# A nanobody against a GIY-YIG domain-containing protein

The target is a GIY-YIG domain-containing protein from the Bacteroidota/Chlorobiota group.

Target sequence: MFDELEKYKQKDHFFFMGEEEEIYSVCNAPRAESGVYIVYALQGGGIELVYIGSSGKVNNKGKIRHQLGGLYDEIVGLHMFAKETRKKSLGQKLKAEKIEALDVYWYVTLDSENKDIPLFVKATIMQRFYEMSGRLPRWNKEF

Starting nanobody, numbered sequentially along the chain: DVQLVESGGGLVQPGGSLRLSCAASESYSSSGWSAWYRQGPGEQRELVAVINSGDRTYYADSVKGRFTISRDNAKNMVYLLMSNLRPEDTAVYYCNRQGSTPWGQGTQVTVSS

Here is the predicted structure of the unmutated complex.
Amino acid sequence: MFDELEKYKQKDHFFFMGEEEEIYSVCNAPRAESGVYIVYALQGGGIELVYIGSSGKVNNKGKIRHQLGGLYDEIVGLHMFAKETRKKSLGQKLKAEKIEALDVYWYVTLDSENKDIPLFVKATIMQRFYEMSGRLPRWNKEF
Amino acid sequence: DVQLVESGGGLVQPGGSLRLSCAASESYSSSGWSAWYRQGPGEQRELVAVINSGDRTYYADSVKGRFTISRDNAKNMVYLLMSNLRPEDTAVYYCNRQGSTPWGQGTQVTVSS
């Protein structure tokens, strides 16, 4: 969906299919890297982009601030949901929405080849999604 | 270095069946998900089916009830059994597995009356 993300060499995806899986055991995102991730919901035989997220910041001294646990902890910590609802299991949340699986793509945007601020990349793909659909992804409440 | 090799495609009449196979070109042990994708002429690659390490499956709505993904861990193989084929199933079929980065050449399936 976003061709501009193909330039990042450190990227992968994983599926979370609920039931007897825990997201912490299937998430293959790096624990010490920063970038963006995209969550697709597989539901009713269809695919919906439901969330665009990021991990890592640059401060006013130019220092890269990898969040503790990087992209891994951002995803496994369920930061795509409001803080007060994160204690419910991801399997319970998916079942409530009748989602059969998630397909989560992640991209390291700060590495030896690319120095792209995660929030900037997130904003860029959020803007493209908005231009194509007229709305934000349904788990991105506001932006 | 791990390459995936798809096979089992061909020309088939509507209503026919085929079984696609996905092999790794080197010693590759997969303990995670495996998936089949397809790409029709002028179309983007789309997800067809997924199987996870616990044998839970997902199917695209267009193939549900007609296609079955399975695996044989002893042979390091993943399969896609396609039944009741329709012209809209015409595509190049690709497999992908957790830990595999490059796409293979795929295997062509052509369903024509």

Every structure and outcome here reflects how a prediction model sees the interface, and none comes from an experiment.

## Round 1

With T57→R + Y58→Q in the binder's CDR2, predicted affinity falls steeply. In the parent, the best design so far, Y58 rests against target L42, G45 and E100 and hydrogen-bonds to the backbone of G45 and G46, while binder T57 only grazes target M17. The variant cannot be placed reliably. Loss of the ring is a plausible cause, though the arginine may contribute.

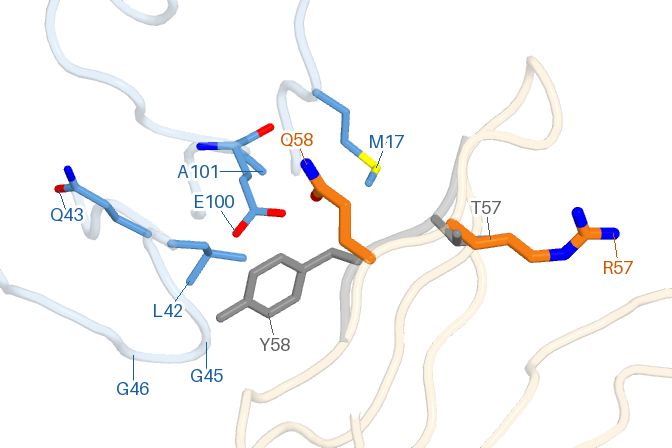
Y58→Q + T57→R laid onto the parent's pose, with old side chains gray, new ones orange and target residues, including M17, L42 and G45, blue. The close-ups each come from a single predicted structure, whose polar contacts are dashed; the discussion ignores those that don't recur across predictions.

## Round 2

R56→K + Y58→F is superior by the score and becomes the parent. Like the arginine, binder K56 lies against target M17 and hydrogen-bonds to its backbone. F58 gives up the tyrosine's hydrogen bonds but still covers target L42, G45 and E100. The ring therefore seems to matter more than the hydroxyl, although the gain cannot be assigned to either change.

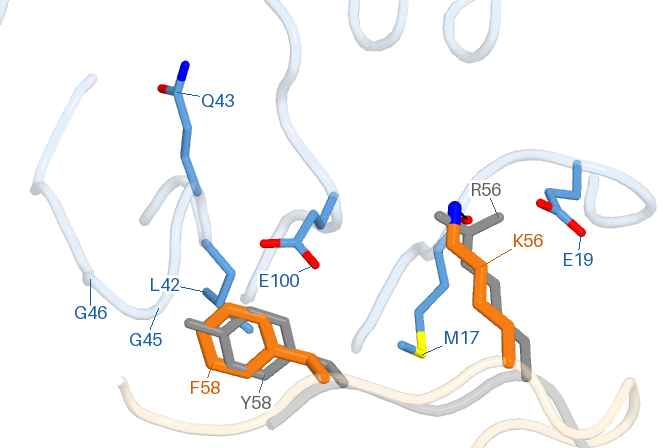
Y58→F + R56→K beside target M17, L42, G45 and E100.

## Round 3

Predicted affinity falls with N52→Y + Y59→L. Binder N52 contacts target M17 and hydrogen-bonds to E21; the bulkier tyrosine keeps M17 but trades E21 for A101. Position 59 skims target G45 either way. Binder K56 loses its backbone bond, and V50 and F58 lose some packing. New hydrogen bonds from framework Y37 to target D103 and Y105 apparently fail to compensate.

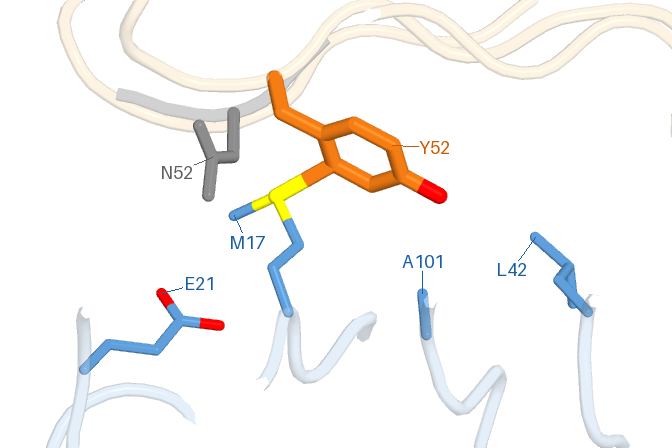
N52→Y among target M17, E21, L42 and A101.

## Round 4

S53→E + N96→S leaves predicted affinity essentially level, and the parent stays. Binder S53 only brushes target E21, while N96, in CDR3, hydrogen-bonds to target H13. Neither replacement makes a lasting contact, which suggests that the bond to H13 contributes little here.

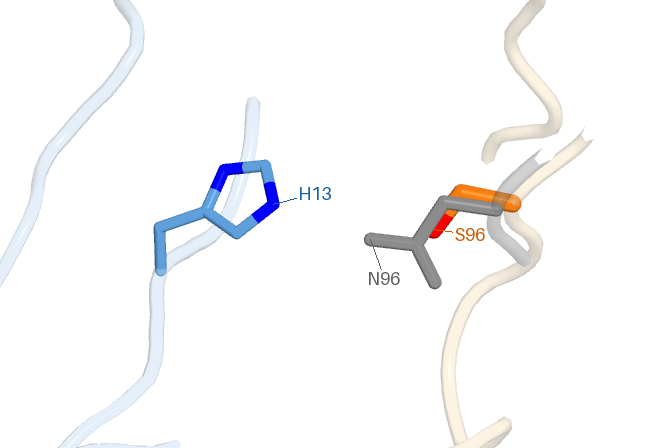
N96→S next to target H13.

## Round 5

The pair N52→T + F58→N is far inferior by the score. T52 keeps target M17 but loses E21. N58 touches target L42 and G45 and hydrogen-bonds to E100 and the backbone of G45 and G46. The binder also shifts, its W33 leaving target H13 for M17 and E21, and its L47 parting from target F15. Added polar bonds seem a poor substitute for the original packing.

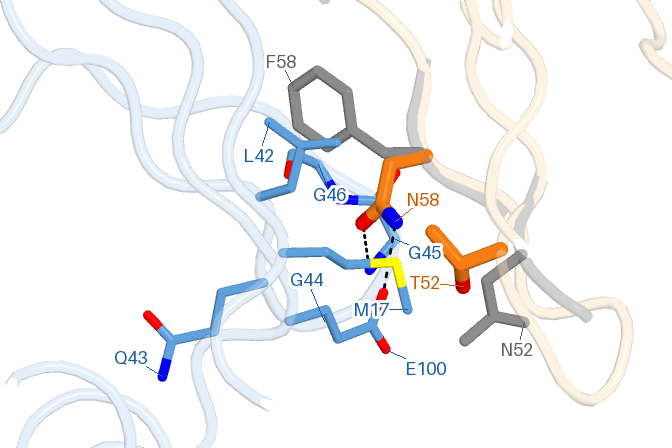
F58→N + N52→T near target M17, L42, G45 and E100, with the parent laid onto the new pose.

## Round 6

After V50→I + N52→K, predicted affinity falls sharply. I50 meets target F15 and M17 just as valine does, and K52 stays against M17 while replacing the hydrogen bond to target E21 with a salt bridge. These contacts do not explain the loss, though two larger side chains might crowd the methionine.

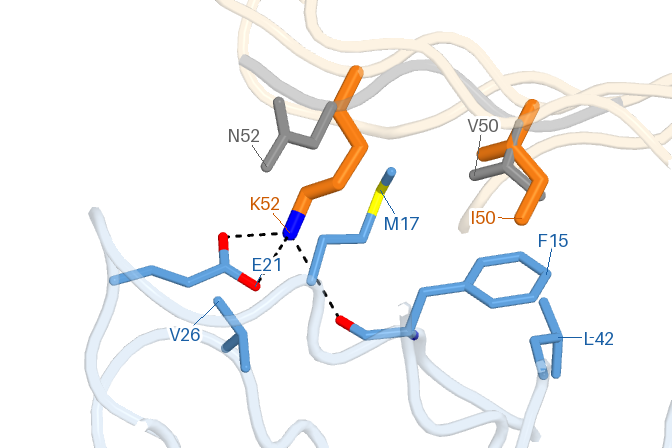
N52→K + V50→I with target F15, M17 and E21.

## Round 7

F58→L + Y59→L proves much inferior to the parent by the score. L58 reaches target L42 and E100 but no longer G45, and framework L47 loses contact with target I47. Binder position 59 remains peripheral. A branched side chain probably covers the exposed glycine backbone less well than a flat ring, although removing Y59 may carry its own cost.

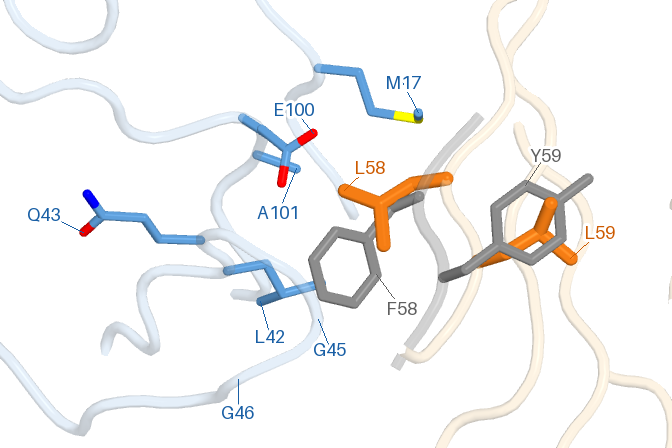
F58→L + Y59→L near target L42, G45 and E100.

## Round 8

Combining V50→N + F58→L brings a large fall in predicted affinity. In the parent, V50 sits against the nonpolar target residues F15 and M17, and F58 against target L42, G45 and E100. No dependable pose emerges for the variant. Making one hydrophobic contact polar while shrinking another plausibly undermines both.

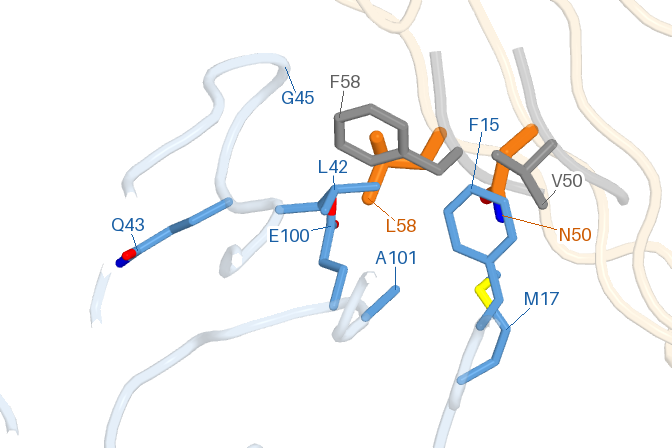
F58→L + V50→N with target F15, M17, L42 and G45.

## Round 9

For N52→T + Y59→V, predicted affinity falls a long way. Threonine again holds target M17 without engaging E21, and binder K56 stops packing against M17. V59, like the tyrosine, hardly reaches target G45. Binder Y37 gains contacts with target H13, D103 and Y105, but the losses in CDR2 appear to outweigh them.

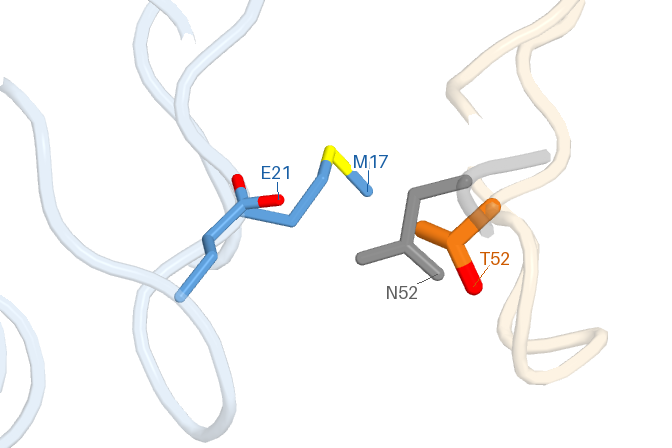
N52→T beside target M17 and E21.

## Round 10

By the score, N52→A + K56→N is greatly inferior. A52 still touches target M17 but has no polar group to offer E21. The shorter N56 loses both the lysine's packing on target M17 and its backbone hydrogen bond. The loop presumably loosens at both points, and the same extra contacts from binder Y37 again bring no rescue.

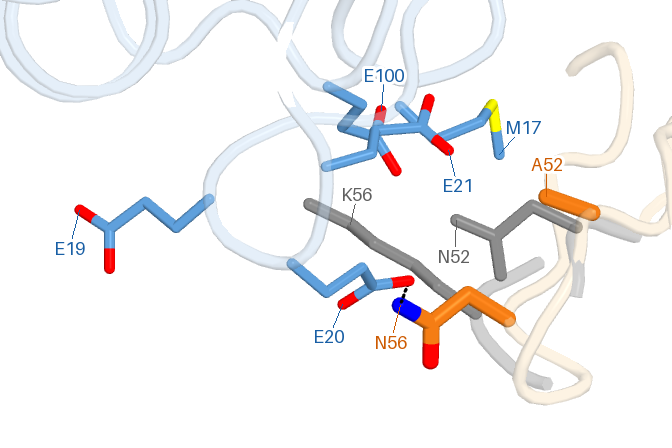
K56→N + N52→A near target M17, E19, E21 and E100.

## Round 11

N52→P + S53→D sends predicted affinity far below the parent's. The model finds no convincing placement, so any explanation is tentative. Proline removes the amide that bonds to target E21 and restricts the loop's backbone, while aspartate puts a negative charge near that same glutamate.

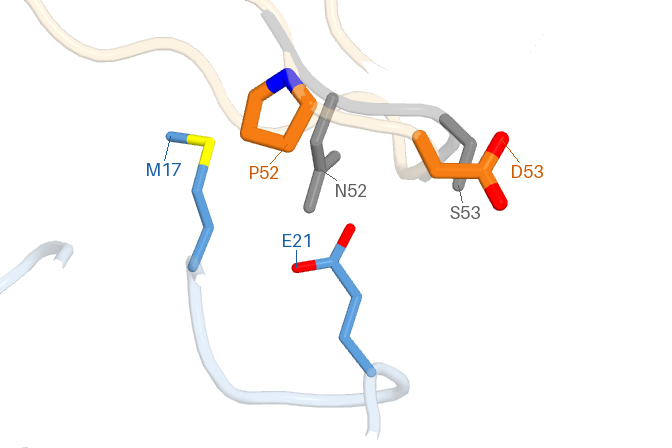
N52→P + S53→D laid onto the parent's pose, by target M17 and E21.

## Round 12

The variant W33→S + N52→R is inferior by a wide margin in the score. In the parent, W33 of CDR1 leans on target H13 and F15, and N52 on target M17 and E21. The variant's pose is uncertain. Serine probably cannot replace the broad indole surface, and arginine may fit poorly in the asparagine's place.

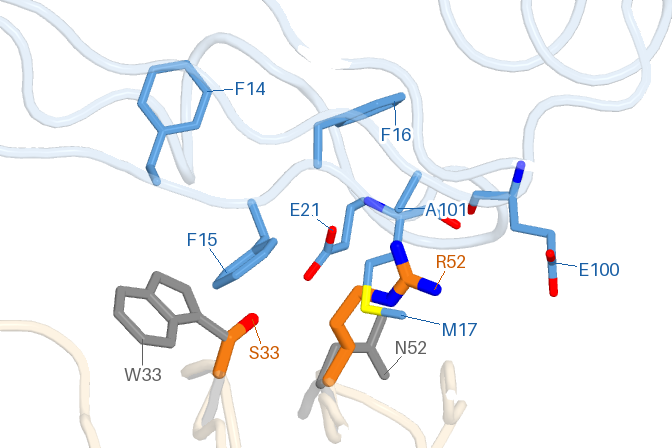
N52→R + W33→S laid onto the parent's pose, with target F15, M17 and E21.

## Round 13

With F58→W + N96→D, predicted affinity rises, and both changes pass into the new parent. W58 retains target L42, G45 and E100 and extends to G46 and I47. D96 hydrogen-bonds to target H13 as the asparagine does. Wider coverage by the indole is the likelier source of the gain, but the two changes are not tested apart.

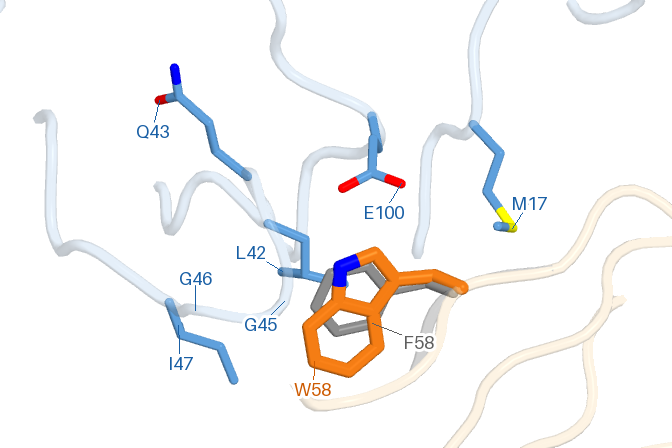
F58→W against target L42, G45, G46, I47 and E100.

## Round 14

I51→L + Y59→D is inferior by the score. Before and after, binder position 51 makes only glancing contact with target M17, as does 59 with target G45. Binder N52, however, loses its packing against target E21. The changed residues may act indirectly, by supporting the shape of CDR2.

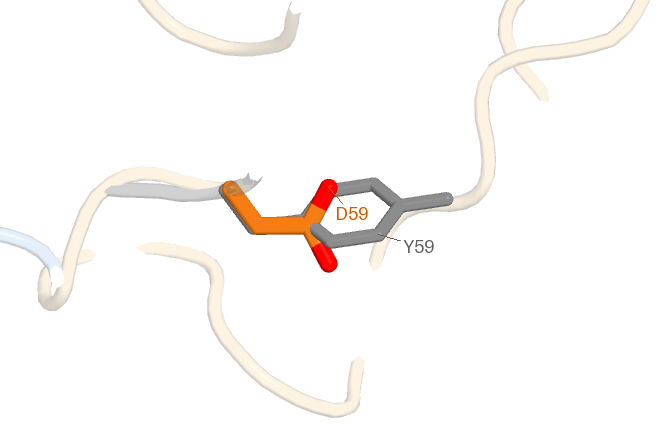
Y59→D, with no target residue near enough to be drawn.

## Round 15

N52→G + G54→K is superior to the parent by the score and is kept. G52 gives up the asparagine's packing on target M17 and E21 and only brushes M17 and E19. Binder position 54, previously without a stable contact, now lies against target E19 and hydrogen-bonds to it through the backbone. Glycine may let the loop settle toward E19, and lysine suits the acidic surroundings, but their effects cannot be separated.

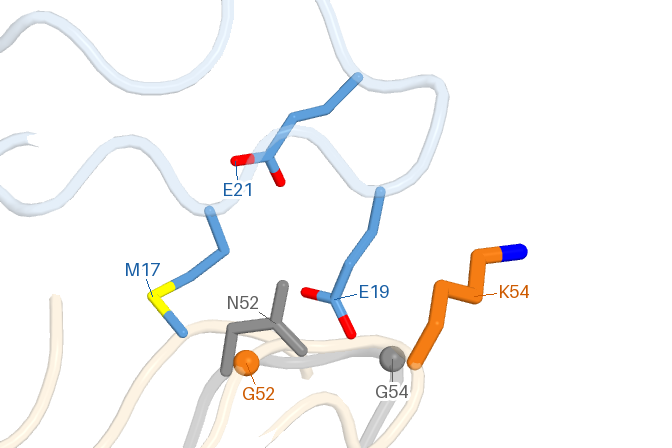
N52→G + G54→K beside target M17, E19 and E21.

## The resulting design

The best design comes from round 15 and carries N52→G + G54→K + R56→K + Y58→W + N96→D. It is far superior to the start by the score, and its interface is predicted with confidence.

Final sequence: DVQLVESGGGLVQPGGSLRLSCAASESYSSSGWSAWYRQGPGEQRELVAVIGSKDKTWYADSVKGRFTISRDNAKNMVYLLMSNLRPEDTAVYYCDRQGSTPWGQGTQVTVSS

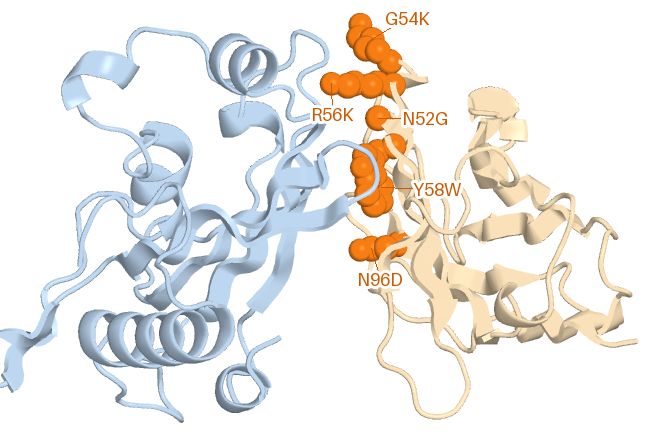
The whole final complex, with the target pale blue, the binder pale orange and side chains that differ from the start as orange spheres.

## What this target wants from a binder

The predictions favor hydrophobic cover for target F15, M17, L42 and I47, supplied by binder W33, A35, L47 and V50 together with an aromatic residue at 58. Tryptophan there appears in the best designs and reaches across target G45 and G46, while binder D61 holds G45 through a backbone hydrogen bond.

Along the target's acidic loop, they favor backbone hydrogen bonds between binder residues 53 to 56 and target E19, seen with G52 and K54 together. A long, positive side chain suits binder position 56, where lysine contacts target M17, E19 and E100. The bond from binder position 96 to target H13 looks dispensable.

The predictions disfavor variants with a nonaromatic residue at binder position 58, a shortened side chain at 33 or 56, or a replacement for V50 or Y59. At 52, every substitution tried except glycine accompanies a loss. Because all changes come in pairs, these preferences are inferences. Overall, an added hydrogen bond or salt bridge does not by itself ensure higher predicted affinity, and every gain keeps the aromatic and hydrophobic core in place.